The target is the divalent-cation tolerance protein CutA from an Opitutae bacterium: MKHRIGIGITTCPDENAALEIVESLLRSNLIACGQVEGPLKSIYRWDGRLNRETEWKVTLKFKLSNLDDLGVKMREIHPYDVPQWVAWDAEASEEYGKWVDDPTEKG

The starting binder is an antibody Fv: VH: EVQLVQSGAEVKKPGESLKISCKGSGYTFSKHSIGWVRQMPGKGLEWMGIIFLKLDSARYSPSFQGQVTISADKSISTAYLQWSSLKASDTAMYYCARQNSRSSALDFWGQGTLVTVSS VL: DIQMTQSPSSLSASVGDRVTITCRASQSVDDMLNWYQQKPGKAPKLLIYAASNLQSGVPSRFSGSGSGTDFTLTISSLQPEDFATYYCQQIVSSPSTFGQGTKVEVK

Co-folded model of the target and the binder:
């Protein structure tokens, strides 16, 4: 497969924040879809301490050329001061990838 | 010092419109969400909805969807709860509260606005 | 919607008593459970977030425990200012819901 799309992930402190972020990004045409899953356990070290929190994970699929704009927008709208934002490109099936690039197009 | 100051008590008749306010100070207003909570006379607390100020959008409890509008004016650090047509059953105390950006708990509350709707 | 049921609905206690209030969820809320105190004519005040974390400025005689469906708020030695109504709140799913409240009265 030759079609490449963007995949991005973040975590949110509650379901409402996660859902609203996905819906806002859809309205801005920055993503094709988002998936929200949770509650999940986040375990990490911060400031020399082991932290354990409950979060919601958001997975986004987007046109790869939107990556930089999406990163900027995510920092603006995310409830955390320093939010997780990790993104990569991935190979997609031709039909799905075309849809991700232009979700308003008919399949 | 974080403070939420709400507009004063209202006495209204059924069918009238109303917009009550919640002004935040002592923190960066636009960085936090504001929730609204109803307390009917002698009853417990009910979550009505929340406005995400970073997103300029609101989400509602199904019980209140279409019954009220939650909005804000960030330039004056103020959130609003609004009815287009009040009912007697809207008689209650209404609280605004700030959502903590990390824990999502309602960590600071306004003093409440009593709305009385009677014919 | 997730229903939150508090027990007891009210109780009478004396200064110095150990007071225990329970909150039961109709389905798992993980640890996404808050406790609030409300005195007559006043706004609620956050006591405990994420089941067991003490909010800043809240006396250490308050503690929270539990996860899943069963939660407990404990006041180790009741003080005169603790006569109030206490509410639990789940924030795991929308709409967020509160328990019906537990009134702690002077004996």
């Amino acid at each position: 497969m030759k079609h490449r799309i963007g995949i991005g992930i973040t975590t949110c402190p509650d379901e409402n924040a996660a859902l609203e972020i996905v819906e806002s990004l859809l309205r801005s045409n920055l993503i094709a879809c988002g998936q929200v899953e949770g509650p999940l356990k986040s375990i990490y070290r911060w400031d020399g301490r082991l932290n354990r929190e409950t979060e919601w994970k958001v997975t986004l699929k987007f046109k790869l050329s939107n990556l930089d704009d999406l990163g900027v927008k995510m920092r603006e709208i995310h409830p955390y001061d320093v939010p997780q934002w990790v993104a990569w490109d991935a190979e997609a099936s031709e039909e799905y990838g075309k849809w991700v690039d232009d979700p308003t197009e008919k399949g | 010092e974080v403070q939420l100051v709400q507009s004063g008590a209202e006495v209204k008749k059924p069918g009238e419109s109303l917009k009550i306010s919640c002004k935040g100070s002592g923190y960066t207003f636009s960085k936090h969400s504001i929730g609204w909570v109803r307390q009917m006379p002698g009853k417990g607390l009910e979550w009505m909805g929340i406005i995400f100020l970073k997103l300029d959008s609101a989400r509602y409890s199904p019980s209140f969807q279409g019954q009220v509008t939650i909005s804000a004016d960030k330039s004056i650090s103020t959130a609003y709860l609004q009815w287009s047509s009040l009912k007697a059953s809207d008689t209650a105390m209404y609280y605004c509260a700030r959502q903590n950006s990390r824990s999502s708990a309602l960590d600071f509350w306004g003093q409440g606005t009593l709305v009385t709707v009677s014919s | 919607d997730i229903q939150m049921t508090q027990s007891p609905s009210s109780l009478s206690a004396s200064v110095g008593d150990r007071v225990t209030i329970t909150c039961r969820a109709s389905q798992s809320v993980d640890d996404m459970l808050n406790w609030y105190q409300q005195k007559p004519g006043k706004a609620p005040k956050l006591l405990i977030y994420a089941a067991s974390n003490l909010q800043s400025g809240v006396p250490s005689r308050f503690s929270g425990s539990g996860s899943g469906t069963d939660f407990t708020l404990t006041i180790s030695s009741l003080q005169p200012e603790d006569f109030a109504t206490y509410y639990c709140q789940q924030i795991v799913s929308s709409p967020s819901t509160f328990g019906q409240g537990t009134k702690v009265e002077v004996k």

At the site, VH Phe52, Leu55, Ser57 and Arg59 gather around the target helix bearing Glu20, while VH Arg102 reaches Tyr44 and Glu53. VL Asp30 and Asp31 pair with the target's Lys41, and VL Met32 and Val92 lie against its Trp56. Numbering is sequential along each chain, and residues without a VH or VL label belong to the target.

No binder here has been made or tested; all structures and outcomes are computed.

## Candidate 1

Applying VH Ser30Ala, Leu55Met and Ser104Ala yields a binder predicted to be tighter. It becomes the working design, the base for further swaps.

The longer, flexible VH Met55 keeps leucine's contacts with Glu20 and Ile77 and also reaches Ile21 and Ser24. VH Ala104 gives up a hydrogen bond to Asp14 but adds packing against Pro13, and VH Gln99 now bonds to Asp14. VH position 30 makes no lasting contact either way. Fuller packing may explain the gain, though no swap is isolated.

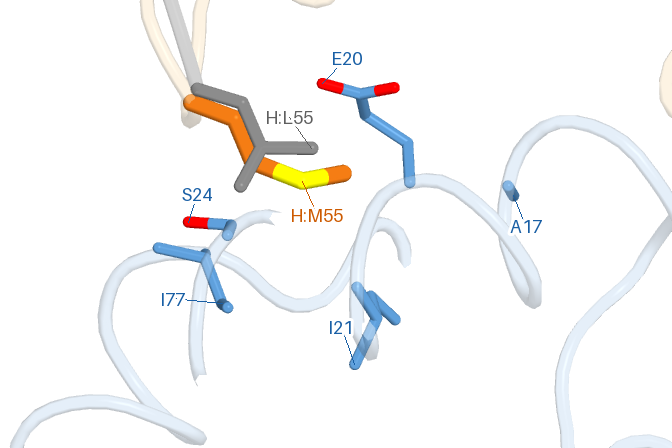
VH Leu55Met, with the old side chain gray, the new one orange, and target residues including Glu20, Ile21, Ser24 and Ile77 blue. In every panel, a dashed line is a polar contact in that particular model; the discussion ignores those that don't recur across predictions.

## Candidate 2

The variant with VH Phe52Gly, VH Arg102Lys and VL Asp31Gly is predicted to bind far less avidly than the working design.

It has no reliable modelled placement. Glycine removes both the VH Phe52 ring that covers Asn16, Ala17 and Glu20 and the VL Asp31 carboxylate that holds Lys41 and Thr54. Either loss could matter, whereas VH Arg102 only grazes the target in the current working design.

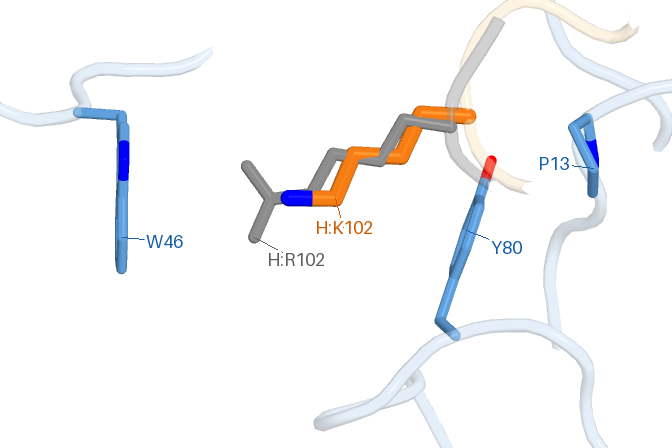
VH Arg102Lys with target Pro13, Trp46 and Tyr80.

## Candidate 3

Together, VH Met55Ala, VL Val92Asn and VL Ser93His weaken predicted binding.

VH Ala55 is too short to reach Ile21 and Ser24. VL Asn92 trades packing on Trp56 for a hydrogen bond, and VL His93 settles against that ring. Elsewhere, the VH Arg59 salt bridge to Glu20 and the VH Gln99 bond to Asp14 disappear. The new contacts apparently cannot offset these losses.

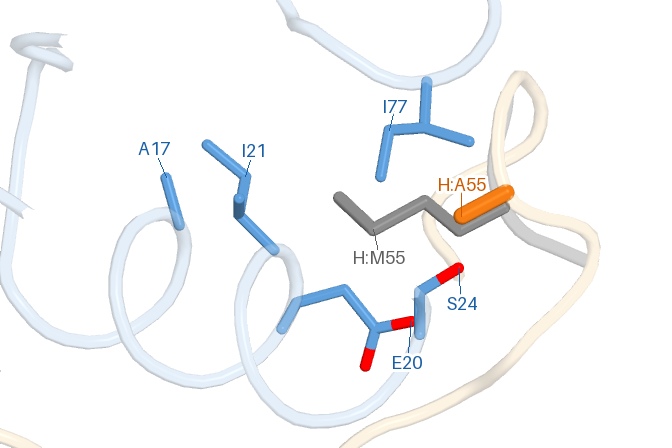
VH Met55Ala with target Glu20, Ile21, Ser24 and Ile77.

## Candidate 4

The form carrying VH Ser101Ala, VL Met32Gln and VL Ser94Tyr is predicted to perform worse than the working design.

VL Gln32 keeps its packing and adds a hydrogen bond to Thr54, while VL Tyr94 replaces a hydrogen bond to Asn16 with packing. VH position 101 stays marginal. The contacts give no clear explanation, though burying a polar amide in place of methionine may carry a cost.

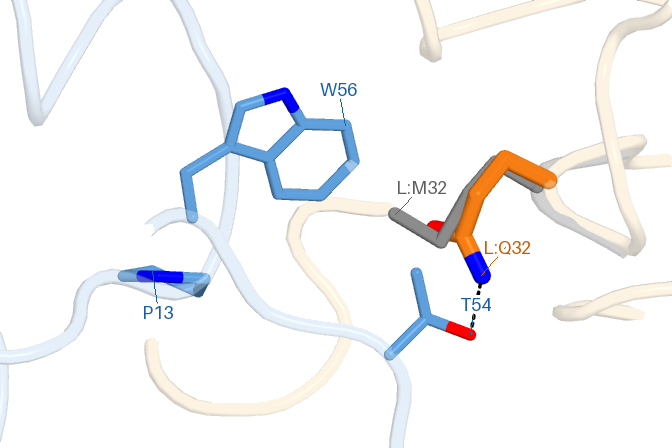
VL Met32Gln with target Pro13, Thr54 and Trp56.

## Candidate 5

Checked in silico, VH Phe52His with VL Ser94Arg looks like a large downgrade.

No dependable complex emerges, so only the old contacts offer clues. Histidine is smaller and more polar than the phenylalanine lying on the helix. Arginine may be too bulky where VL Ser94 hydrogen-bonds to Glu15 and Asn16.

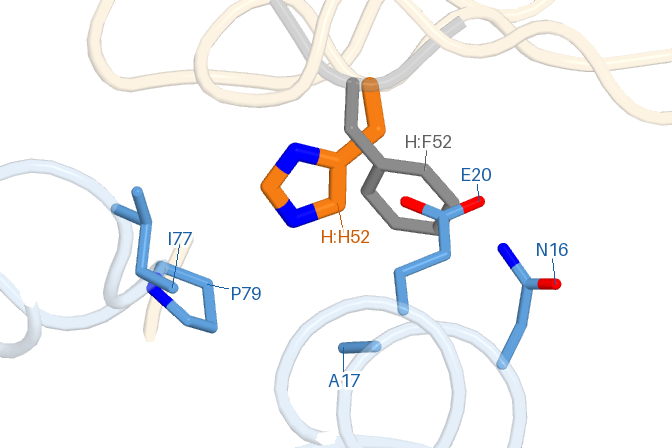
VH Phe52His with target Asn16, Ala17 and Glu20.

## Candidate 6

The variant with VH Ser57Ile and Ala104Lys is expected to perform far worse than the working design.

Its position on the target is uncertain. Isoleucine lacks the hydroxyl that VH Ser57 offers Glu20. Lysine might seem a natural partner for Asp14, but VH Ala104 sits directly against Pro13 and Asp14, probably leaving little room for a long side chain.

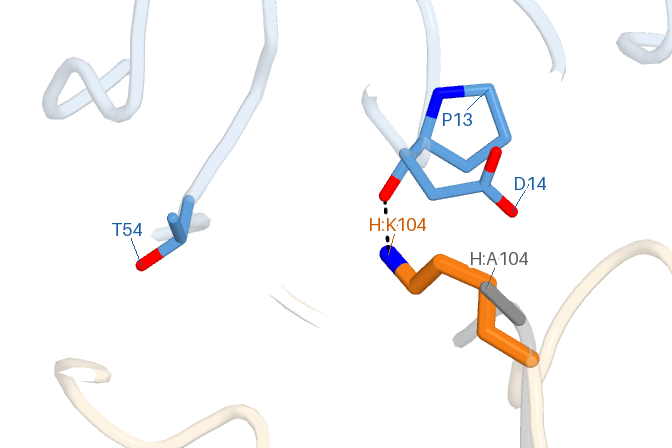
VH Ala104Lys with target Pro13, Asp14 and Thr54.

## Candidate 7

Applying VH Lys54Gln, VH Arg59Asn and VL Ile91Met yields a binder predicted to be much looser.

The variant finds no convincing fit. A short, neutral asparagine cannot reproduce the VH Arg59 salt bridges to Glu20 and Glu23, which is a plausible cause. Changing VH Lys54 may also disturb contacts with Ile77 and His78, while VL Ile91 has little contact to lose.

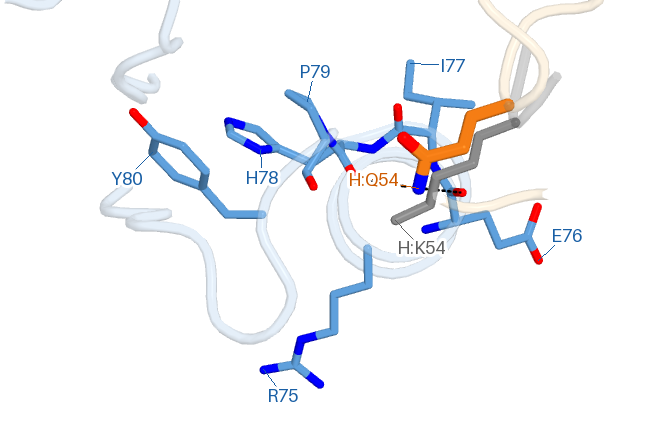
VH Lys54Gln with target Glu76, Ile77, His78 and Pro79.

## Candidate 8

The variant with VH Ser57Tyr, Arg59Thr and Arg102Pro is expected to bind far less avidly than the working design.

Its binding geometry is unresolved. The swaps at VH positions 57 and 59 replace polar partners of Glu20, again removing the positive charge facing this acidic helix. Proline may additionally distort CDR-H3 by restricting its backbone.

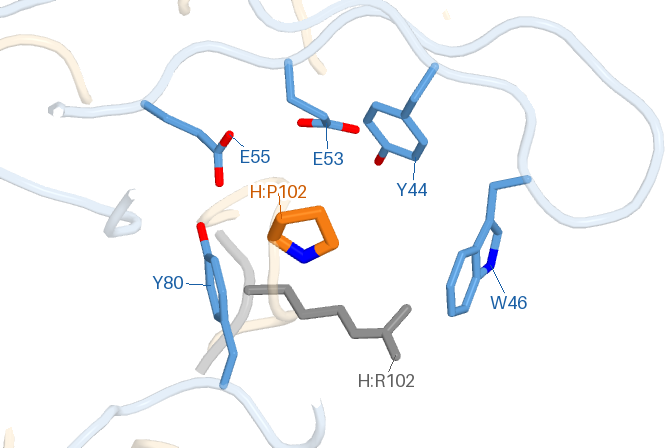
VH Arg102Pro with target Tyr44, Glu53, Glu55 and Tyr80.

## Candidate 9

Combining VH Arg102Trp, VL Val92Leu and VL Ser93Tyr greatly weakens predicted binding.

Locally, contacts grow: VH Trp102 rests on Tyr80, VL Leu92 adds backbone hydrogen bonds to Glu15 and Trp56, and VL Tyr93 meets Pro39 and Trp56. However, VH Gln99 and Ala104 lose their hold on Asp14, and VH Arg59 loses its bond to Asn16. The added bulk may shift the binder away from more useful interactions.

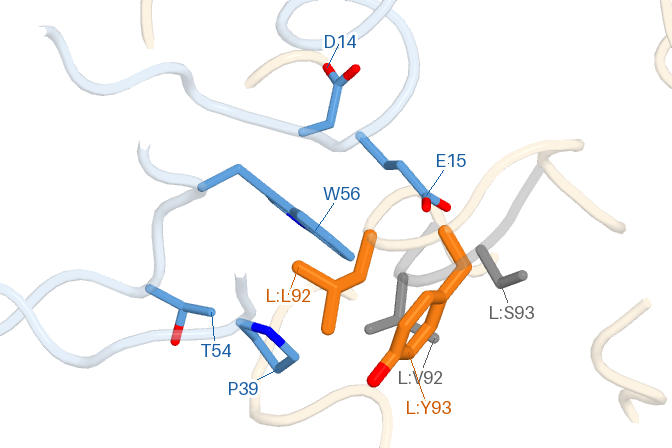
VL Val92Leu and Ser93Tyr with target Glu15, Pro39 and Trp56.

## Candidate 10

The form with VH Ile34Val, VH Ser101Asn and VL Ser96Pro is predicted to perform better than the working design, and replaces it.

Where serine only brushes the target, VH Asn101 packs against Pro79 and hydrogen-bonds to its backbone, plausibly because the amide reaches farther. VL Pro96 skims Asn16 and might stiffen its loop, while VH Val34 makes no lasting contact. Any of them may contribute. In this design, VH Arg102 engages Tyr44, Glu53, Glu55 and Tyr80.

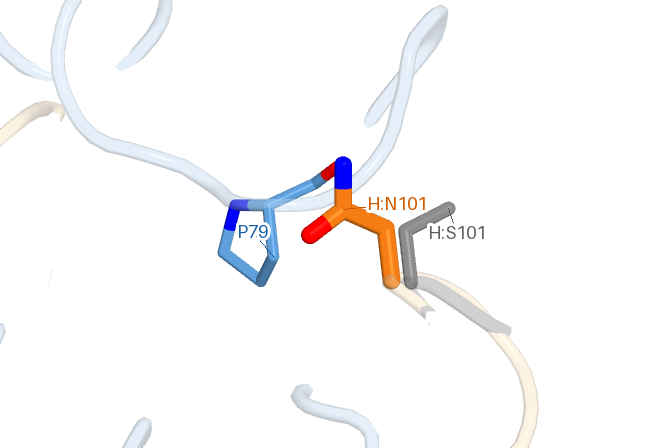
VH Ser101Asn with target Pro79.

## Candidate 11

In silico, VH Met55Ile with VL Asp30Ser looks like a major downgrade.

Branched VH Ile55 no longer reaches Ser24, and VL Ser30 touches Pro39 instead of pairing with Lys41. Links from VH Ser57 to Arg27 and from VH Arg102 to Glu55 also vanish. Reduced reach and lost charge pairing may both count.

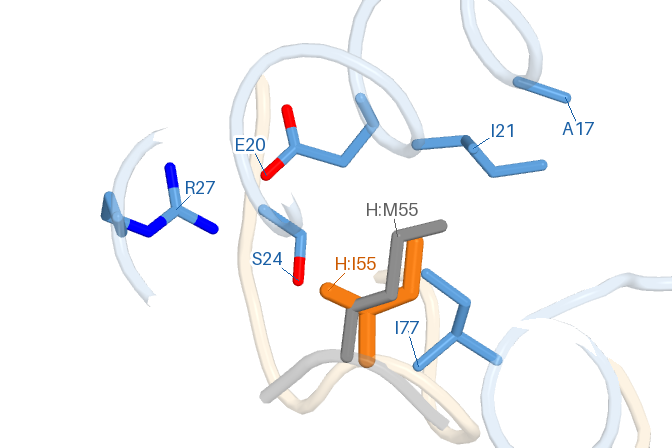
VH Met55Ile with target Glu20, Ile21, Ser24 and Ile77.

## Candidate 12

The variant with VH Lys54Leu, VL Asp30Phe and VL Asp31Glu is predicted to perform worse than the working design.

VH Leu54 stays against Ile77 but loses the hydrogen bond to the His78 backbone. VL Phe30 rests on Pro39 and VL Glu31 merely grazes Thr54, so neither pairs with Lys41. Glutamate keeps aspartate's charge, which suggests that this salt bridge also depends on side-chain length.

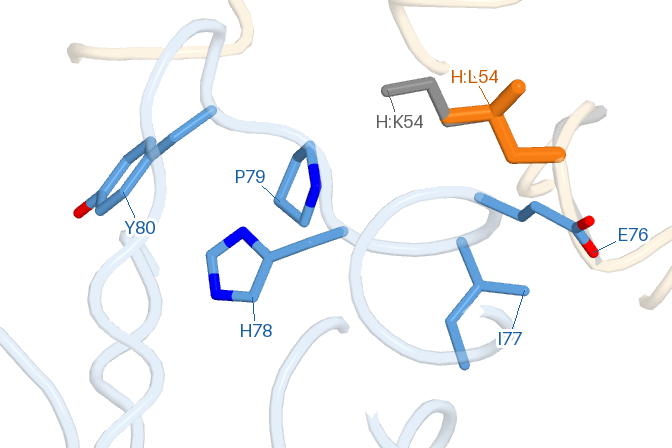
VH Lys54Leu with target Ile77, His78 and Pro79.

## Candidate 13

Applying VH Ser57Val, VH Asn101Gly and VL Ile91Thr is expected to yield a far looser binder.

VH Val57 touches Glu20 but lacks serine's hydrogen bonds to it and to Arg27. VH Gly101 surrenders the grip on Pro79 and may loosen CDR-H3, where VH Arg102 loses Glu55 and VH Ala104 loses Pro13. VL position 91 remains peripheral.

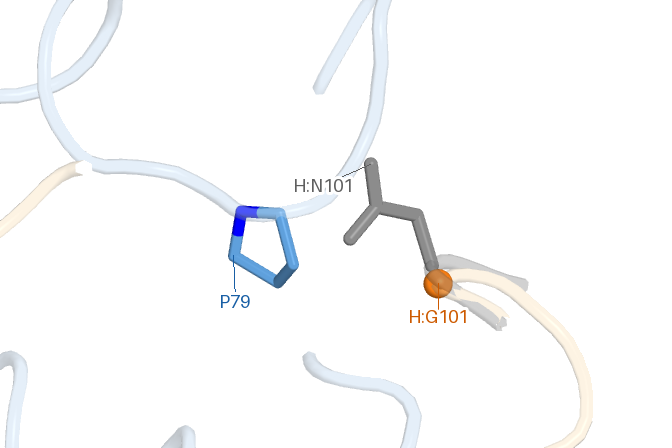
VH Asn101Gly with target Pro79.

## Candidate 14

The variant with VH Met55His, VH Arg102Ser and VL Ser93Ala is predicted to bind much less avidly than the working design.

It cannot be placed with confidence. A rigid, polar histidine may fit poorly against Ile21 and Ile77, and serine cannot replace the VH Arg102 salt bridges to Glu53 and Glu55. VL Ser93 has only a glancing contact with Glu15 to lose.

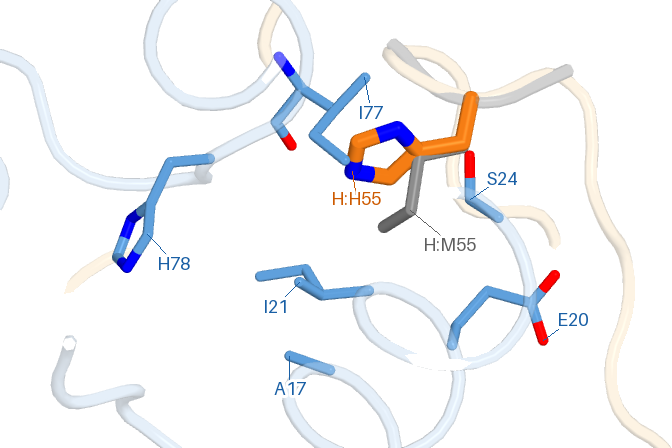
VH Met55His, laid onto the earlier design's pose, with target Glu20, Ile21, Ser24 and Ile77.

## Candidate 15

Together, VH Ser33Asn and VL Pro95Thr improve predicted binding, and both enter the working design.

Neither position holds a steady contact before or after, so the effect is presumably indirect. VL Ser94 now packs against Glu15 and bonds to Asn16 through its backbone instead of its side chain, although VH Arg102 loses Glu55. Removing the proline may let CDR-L3 settle differently, but the contacts do not establish the cause.

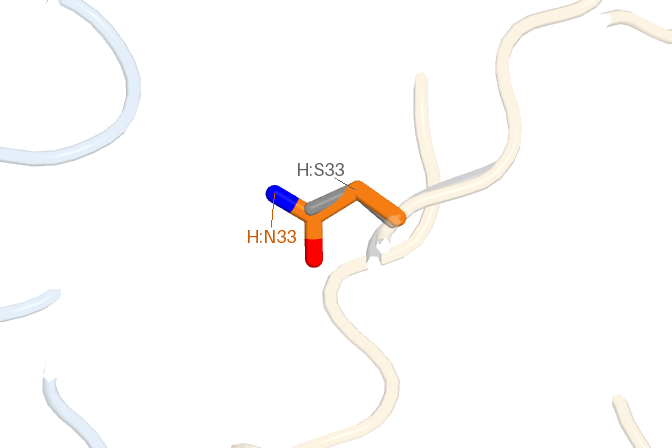
VH Ser33Asn, with no target residue close enough to be drawn.

## Candidate 16

The form with VH Gln99Glu, VH Arg102Lys and VL Asp31Leu is expected to perform far worse than the working design.

VH Glu99 puts a negative charge beside Asp14, turning a hydrogen bond into probable repulsion. VH Lys102 stays positive but lacks arginine's broad guanidinium group, and scarcely meets Tyr44, Glu53 or Tyr80. VL Leu31 forfeits the polar links to Lys41 and Thr54.

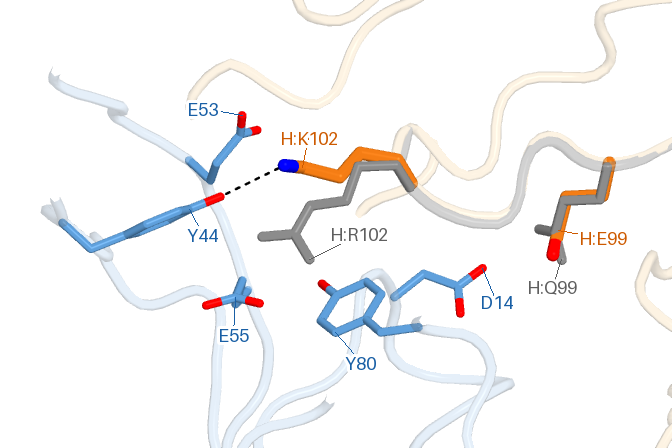
VH Arg102Lys and Gln99Glu with target Asp14, Tyr44, Glu53 and Tyr80.

## Candidate 17

Checked in silico, the combination of VH Met55Ile, VH Ser57Thr and VL Asp30Ser looks like a downgrade.

VH Thr57 preserves the hydrogen bond to Glu20, and VL Ser30 lies against Pro39 as aspartate does in the working design. VH Asn101 even gains a bond to Asp81. The visible loss is between VH Ile55 and Ile21, again suggesting that isoleucine covers this patch less fully than methionine.

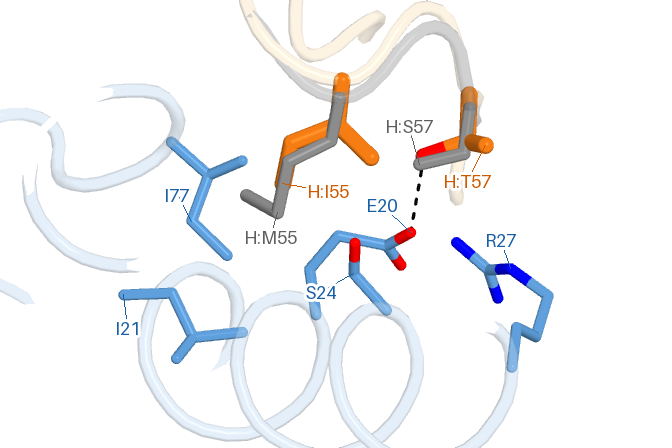
VH Met55Ile and Ser57Thr with target Glu20, Ile21, Ser24 and Ile77.

## The resulting design

The best design overall is candidate 15: VH: EVQLVQSGAEVKKPGESLKISCKGSGYTFAKHNVGWVRQMPGKGLEWMGIIFLKMDSARYSPSFQGQVTISADKSISTAYLQWSSLKASDTAMYYCARQNNRSAALDFWGQGTLVTVSS VL: DIQMTQSPSSLSASVGDRVTITCRASQSVDDMLNWYQQKPGKAPKLLIYAASNLQSGVPSRFSGSGSGTDFTLTISSLQPEDFATYYCQQIVSSTPTFGQGTKVEVK

It carries VH Ser30Ala, Ser33Asn, Ile34Val, Leu55Met, Ser101Asn and Ser104Ala, along with VL Pro95Thr and Ser96Pro. Its predicted binding is far better than that of the starting Fv.

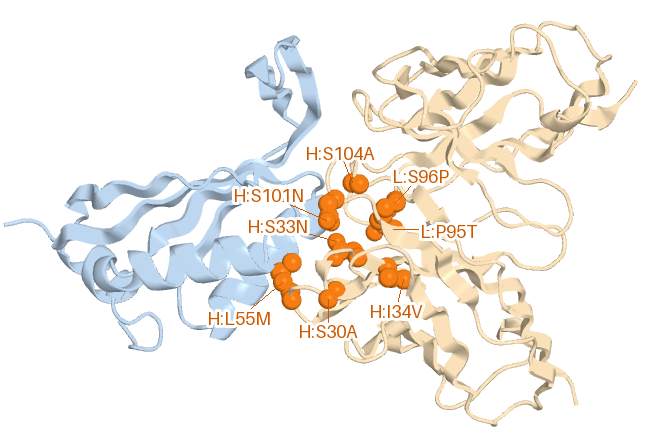
The whole final complex, with the target pale blue, the binder pale orange, and side chains that differ from the start as orange spheres.

## What this target wants

Because every candidate combines swaps, preferences at single positions are inferences. Along the Glu20 helix, the predictions favor phenylalanine at VH 52, a long, flexible methionine at VH 55, a small hydroxyl side chain at VH 57, and arginine at VH 59 to meet Glu20 and Glu23.

They also favor hydrogen-bonding partners for the backbone of His78 and Pro79, supplied by VH Lys54 and Asn101. Small VH Ala104 and neutral VH Gln99 suit the area around Asp14, and VH Arg102 suits Tyr44 and Glu53. In VL, the favored arrangement has VL Asp31 facing Lys41, medium-sized hydrophobic VL Met32 and Val92 against Trp56, and compact VL Ser94 beside Glu15 and Asn16.

The predictions disfavor combinations that strip away charge partners, place an acid beside Asp14, shorten VH Met55 or crowd snug positions with bulky side chains. Even swaps that preserve charge can lose a salt bridge here, so reach and shape deserve as much attention as charge.